User: A tryptophan lies in the site this minibinder covers on a thioesterase domain-containing protein from Actinomycetes. How do the two fit together?

Target: MTTVSDGSVPHIDSAPPTPHNDSTPPTSSAASEDSAALEVDTVFGVPAHPGYQAEQLIAKLGIRLVECGPGRVVGTMPVTGNRQPVGIMHGGANAAFAETLGSLAAWAHAGPGGRAVGLDLSCTHHRWVSSGLVTGTATALHEGRATATYEIVIVDESGRRTCTARLTCAIGKRRRTT

Starting binder: SRVHLKLPEGNNEIIVLAMYAKLKYGDEDVSDEEKEKAIEELLEEYKKMPGATEESVKQFKKYLKQQFFGVD

Backbone model:
Amino acid sequence: MTTVSDGSVPHIDSAPPTPHNDSTPPTSSAASEDSAALEVDTVFGVPAHPGYQAEQLIAKLGIRLVECGPGRVVGTMPVTGNRQPVGIMHGGANAAFAETLGSLAAWAHAGPGGRAVGLDLSCTHHRWVSSGLVTGTATALHEGRATATYEIVIVDESGRRTCTARLTCAIGKRRRTT
Amino acid sequence: SRVHLKLPEGNNEIIVLAMYAKLKYGDEDVSDEEKEKAIEELLEEYKKMPGATEESVKQFKKYLKQQFFGVD
């Protein structure tokens, strides 16, 4: 269907999304009010509106970053809001948490003009967690030009290991100079 | 020697914004002046956040310099 071929642009995490709709000023007064109602704060063309941020998975899972930089990222995630049907921390929430921490470390490693995308993730879930917070720590196992690999260890509030993950990311190349 | 940013609780948003800014303005074609301007805009957004202090602003600036210009 040619009329819908450009409708759903895949969300590619390699570029910021377009700001909330077109910024072309409308000419009618009714359209002006609707455009003003849709206006959001932006920074560098990225919506800073609290509603946009709330849609991000890091916000939906309640992940809070504690430390961030090359080779090491630390964060927390609550069990509340992330329970599987039996009432313990969802294994998929652990996986998303691990992916988040490792990816942030990879982005920090990628440096100026660089980016990172996940290639594979493996998780082993060792212990159930029924309440409180878990703490995740991503540490570098390898940081190269083309790939980076991290171990993510998740612990409960007593410091017991609850999940071990490994994430490998592809490092996006900077724009080539020819 | 590499800069690690310790964050007050709830500052996820500014890290995401820094990632997008680095993607948009971190290329070698972007002048140092333009990179510095982008860093200053991120710092102004950071200062609006609850829990930002003079010390945390300085730490965030060091982190941004590392991310936009490489390791100091």

Model: That tryptophan, Trp107, meets the binder's first helix, while target Phe44 lies against its first two helices. A binder strand pairs with target Val66 and Cys68. All structures here are computed, and every change in binding is a prediction rather than a measurement.

User: What does Leu23Glu + Asp27Pro do?

Model: The modelled interface improves, and both edits carry forward. In the first helix, Glu23 keeps leucine's contacts with target Trp107 and Arg115 and adds salt bridges to Arg115 and Arg174. In the following loop, Pro27 rests against target Gly113, which aspartate only grazed. Charge pairing plausibly helps, though neither edit is tested alone.

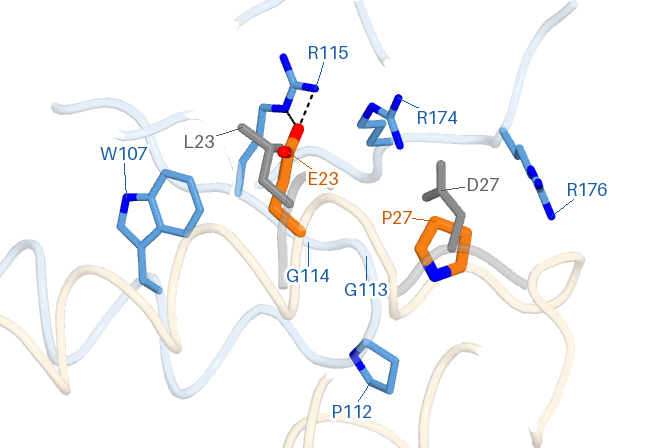
Leu23Glu + Asp27Pro, with old side chains gray, new ones orange, and target residues including Trp107, Arg115 and Arg174 blue. The close-ups each come from a single predicted structure, whose polar contacts are dashed; only those that persist from model to model count as bonds in the text.

User: What about Leu7Tyr + Met19Gln?

Model: This design is expected to be a much weaker binder. On the strand, Tyr7 keeps the backbone hydrogen bond to target Val66 but loses leucine's packing against Leu65 and Val66. Gln19 still meets target Trp107, though it is more polar than methionine, and the binder shifts. Either edit could be responsible.

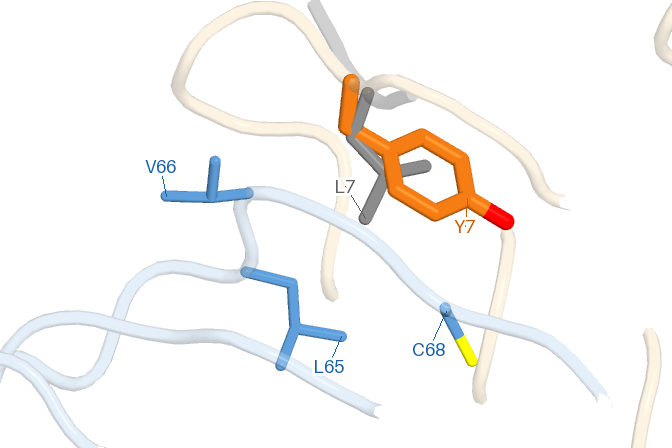
Leu7Tyr beside target Leu65, Val66 and Cys68.

User: And Leu5Val, on the strand?

Model: Predicted binding is essentially unchanged, so leucine stays. Valine retains the backbone hydrogen bond to target Cys68 and adds packing there, without evident benefit.

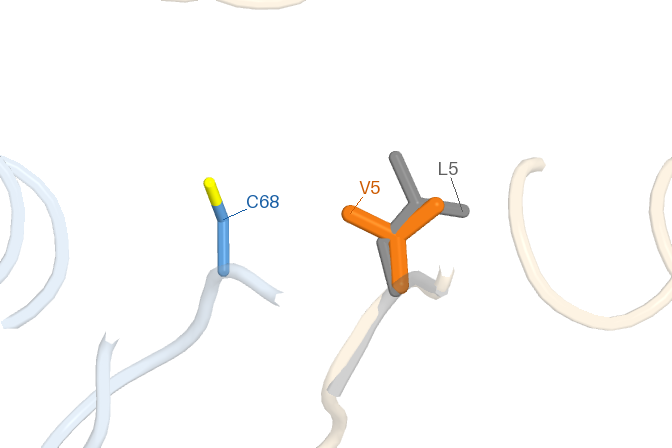
Leu5Val beside target Cys68.

User: How does Glu34Ser + Phe68Val fare?

Model: The modelled interface deteriorates. Ser34, in the second helix, gives up glutamate's salt bridge to target Arg176. In the third, Phe68 only brushed target Pro112, whereas Val68 meets Trp107 in a shifted pose. The lost charge pair may matter, but its effect is not isolated.

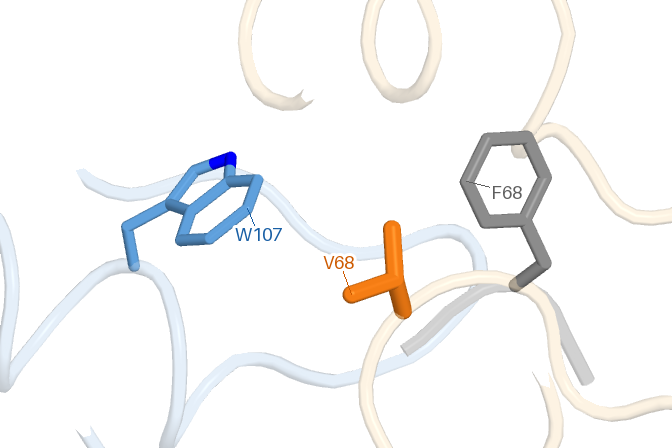
Phe68Val near target Trp107, with the old binder laid onto the new pose.

User: What comes of Glu13His + Phe69Asp?

Model: A much weaker binder is expected. Glu13, in the first helix, lay against target Gln53, while histidine merely skims Val40. Asp69, in the third, touches target Pro112 more than phenylalanine did. Binder His4 also loses its hydrogen bond to target Pro70, so the cost may extend beyond the edited positions.

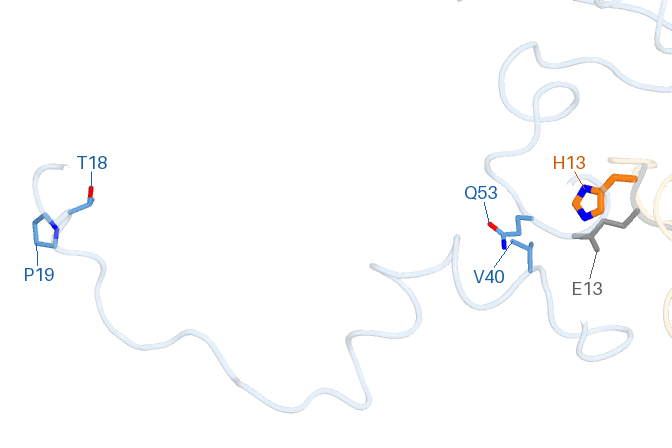
Glu13His with target residues including Val40 and Gln53.

User: And Gly26Ile, at the end of the first helix?

Model: The modelled interface deteriorates sharply. Neither residue makes much contact, but the pose shifts and binder Lys22 loses its packing with target Pro112 and its backbone hydrogen bond to Gly113. Glycine may allow a turn that branched isoleucine resists.

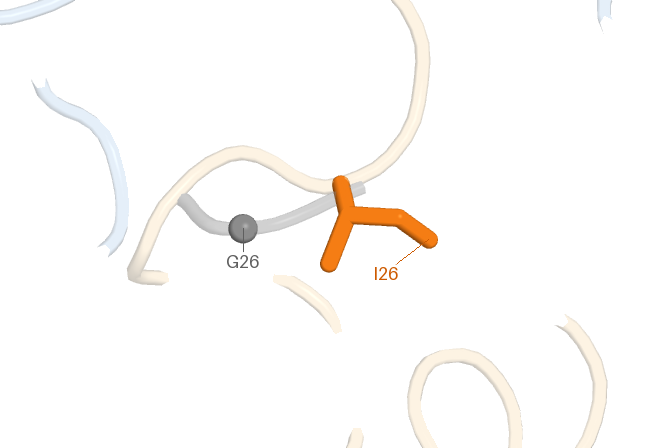
Gly26Ile, with the old binder laid onto the new pose and no target residue close enough to draw.

User: What about Leu5Lys + Phe68His?

Model: This is expected to be a far weaker binder. Leu5 paired with target Cys68 and Phe68 grazed Pro112, but the variant cannot be placed reliably. Both edits make hydrophobic positions polar, and neither can be singled out.

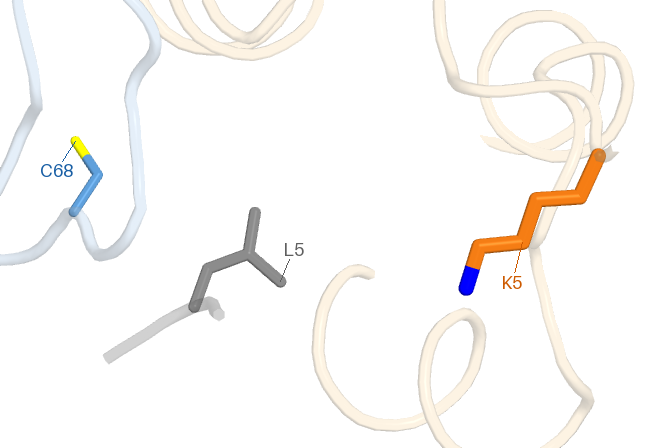
Leu5Lys near target Cys68, with the variant laid onto the earlier pose.

User: What does Glu13Phe + Glu23Lys do?

Model: Predicted binding falls steeply, and no dependable pose emerges. Lys23 puts a positive charge where glutamate paired with target Arg115 and Arg174, which suggests repulsion. Replacing Glu13, which met target Gln53, may also contribute.

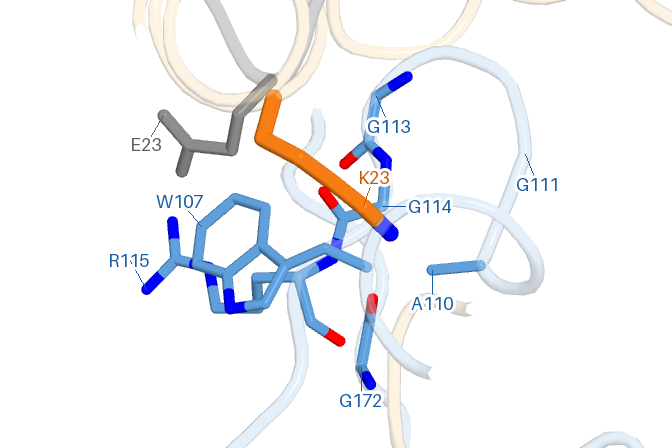
Glu23Lys near target Trp107 and Arg115, overlaid on the earlier pose.

User: And Leu7Glu?

Model: A much weaker binder is expected, with its placement uncertain. Leucine lay against target Leu65 and Val66, a hydrophobic patch that probably cannot repay the cost of stripping water from a carboxylate.

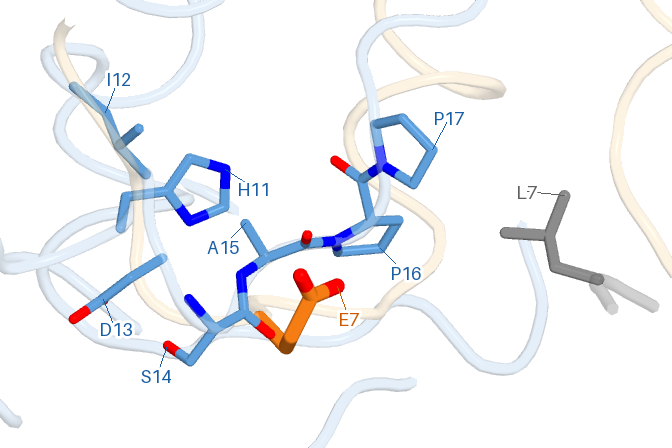
Leu7Glu overlaid on the earlier pose, with target His11 through Pro17.

User: How about Glu41Lys, in the second helix?

Model: This is expected to be a stronger binder and becomes the best design so far. Glutamate touched target Phe44, and lysine reaches Val43 as well, perhaps through its longer hydrocarbon stem. The pose shifts too: binder Val16 gains target Gln53 and Gln56, while binder Leu17 trades Val46 for Phe44.

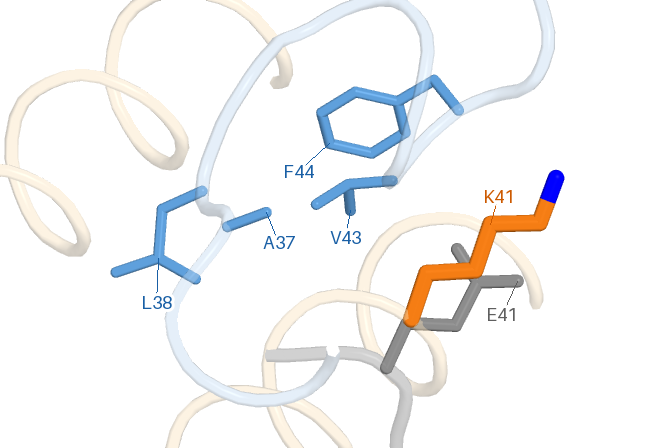
Glu41Lys beside target Ala37, Leu38, Val43 and Phe44.

User: What happens with Lys6Leu?

Model: The modelled interface deteriorates greatly, leaving no trustworthy pose. This strand lysine only brushed target Val66 and Glu67, so its contacts do not explain the loss.

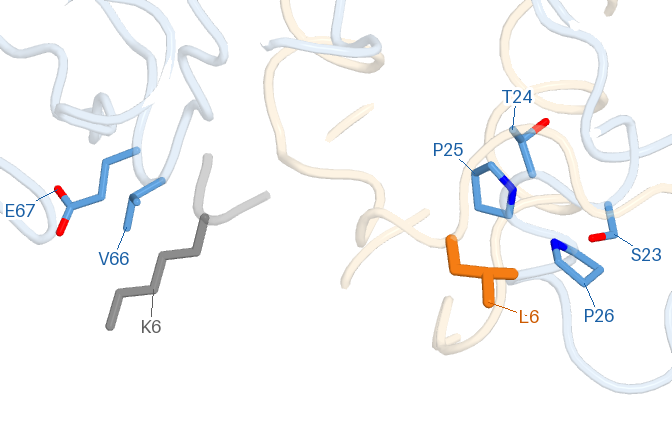
Lys6Leu overlaid on the earlier pose, with target residues including Val66 and Glu67.

User: And Val30Pro?

Model: Binding is predicted to be far weaker. Valine, in the loop after the first helix, rested against target Arg176, whereas the variant has no reliable placement. Proline may restrict the loop unfavorably here.

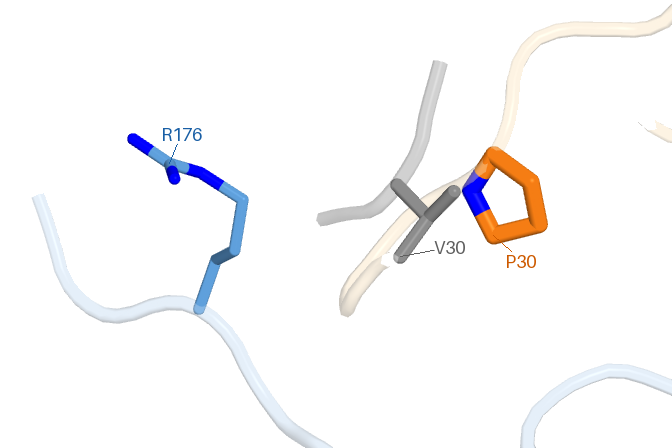
Val30Pro with target Arg176.

User: What about Leu7Arg?

Model: It is expected to be a much weaker binder. Leucine's packing against target Leu65 and backbone bond to Val66 give way to an uncertain pose. With tyrosine and glutamate also faring poorly, this position appears to prefer an aliphatic side chain.

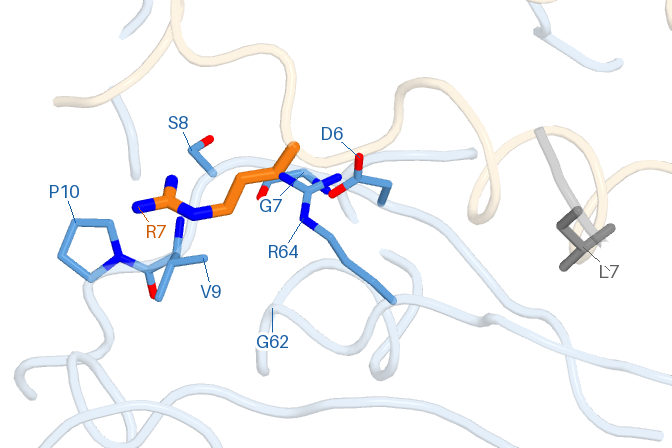
Leu7Arg overlaid on the earlier pose, with target residues including Gly62 and Arg64.

User: What does Glu34Leu do?

Model: The modelled interface holds about level, so glutamate stays. Leucine exchanges the salt bridge to target Arg176 for contact with Ala36. That bridge therefore seems replaceable, at least when other packing appears.

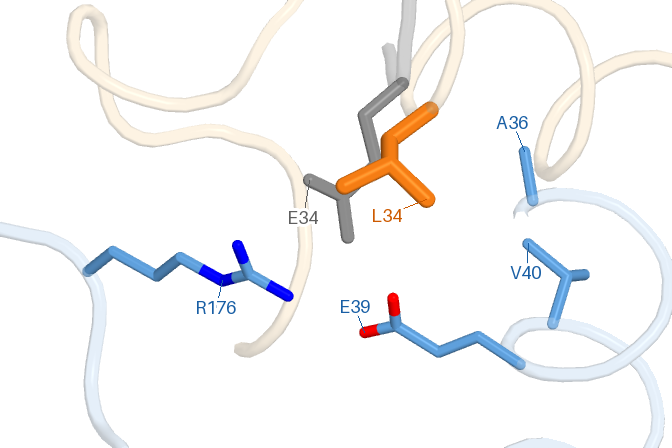
Glu34Leu with target Ala36, Glu39, Val40 and Arg176.

User: And Ile14Val + Met19Leu, in the first helix?

Model: A weaker binder is expected. Val14 loses isoleucine's faint touch on target Leu38. Leu19 keeps target Trp107 but meets Ala108 instead of Leu104, and in the shifted pose binder Lys22 no longer lies against Trp107. Flexible methionine may fit better, though the edits are not separated.

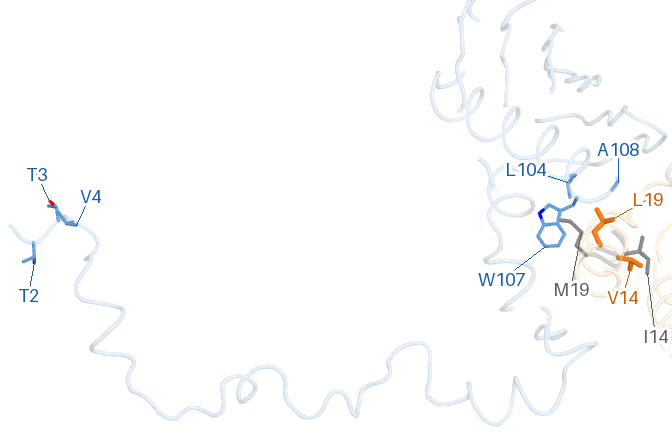
Ile14Val + Met19Leu with target residues including Leu104, Trp107 and Ala108.

User: How does Tyr63Phe fare, in the third helix?

Model: The modelled interface improves, and the edit is kept. Both rings contact target Trp107, but binder Ile15 now reaches target Cys68 and Leu104, and binder His4 settles against Pro70. Removing the hydroxyl may let this largely nonpolar region fit more closely.

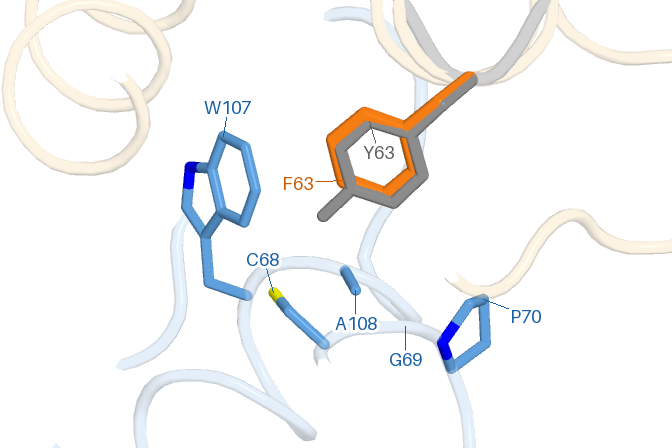
Tyr63Phe with target residues including Cys68, Pro70 and Trp107.

User: And Lys24Trp, in the first helix?

Model: The modelled interface deteriorates. Tryptophan leans on target Arg176, which lysine hardly reached, but binder Asp29 loses its salt bridge to target Arg175, and binder Ile15 loses Cys68. The added bulk seems to disturb more than it contributes.

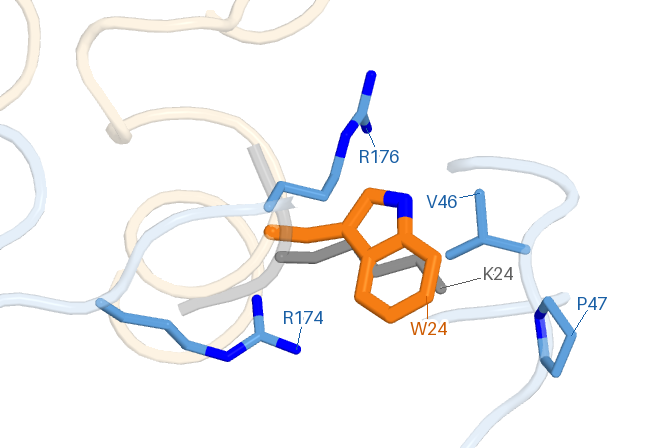
Lys24Trp with target Val46, Pro47, Arg174 and Arg176.

User: Which design is best overall?

Model: The one carrying Leu23Glu + Asp27Pro + Glu41Lys + Tyr63Phe, which is expected to be a much stronger binder than the start.

Its sequence: SRVHLKLPEGNNEIIVLAMYAKEKYGPEDVSDEEKEKAIEKLLEEYKKMPGATEESVKQFKKFLKQQFFGVD

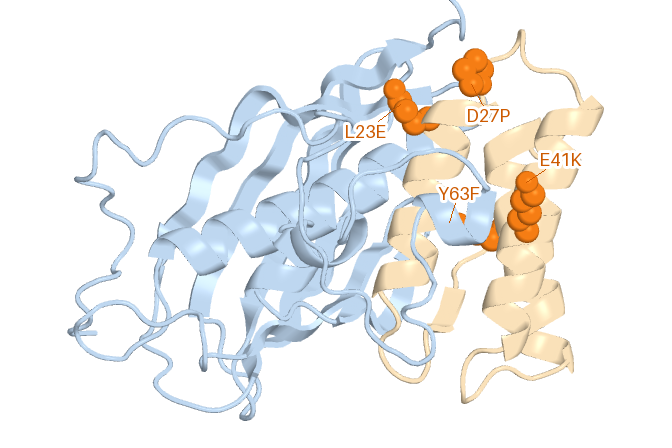
The final complex, with the target pale blue, the binder pale orange and side chains that differ from the start as orange spheres.

User: What does this target want from a binder?

Model: The predictions favor a strand paired with target Val66 and Cys68, with leucine at binder position 7 and leucine or valine at 5. Around target Trp107 and Leu104, they favor nonpolar Ile15, Met19 and Phe63. Target Phe44 is covered by binder Leu17, Tyr20, Ala21, Tyr25 and Leu42, with lysine preferred to glutamate at 41. The target's arginines suit acidic partners: Glu23 for Arg115 and Arg174, and Asp29 for Arg175.

The predictions disfavor charge at binder position 7, leucine replacing Lys6, tryptophan at 24, isoleucine replacing Gly26 and proline at 30. On the less certain evidence of paired edits, they also argue against lysine at 5 or 23 and against replacing Glu13 or Met19.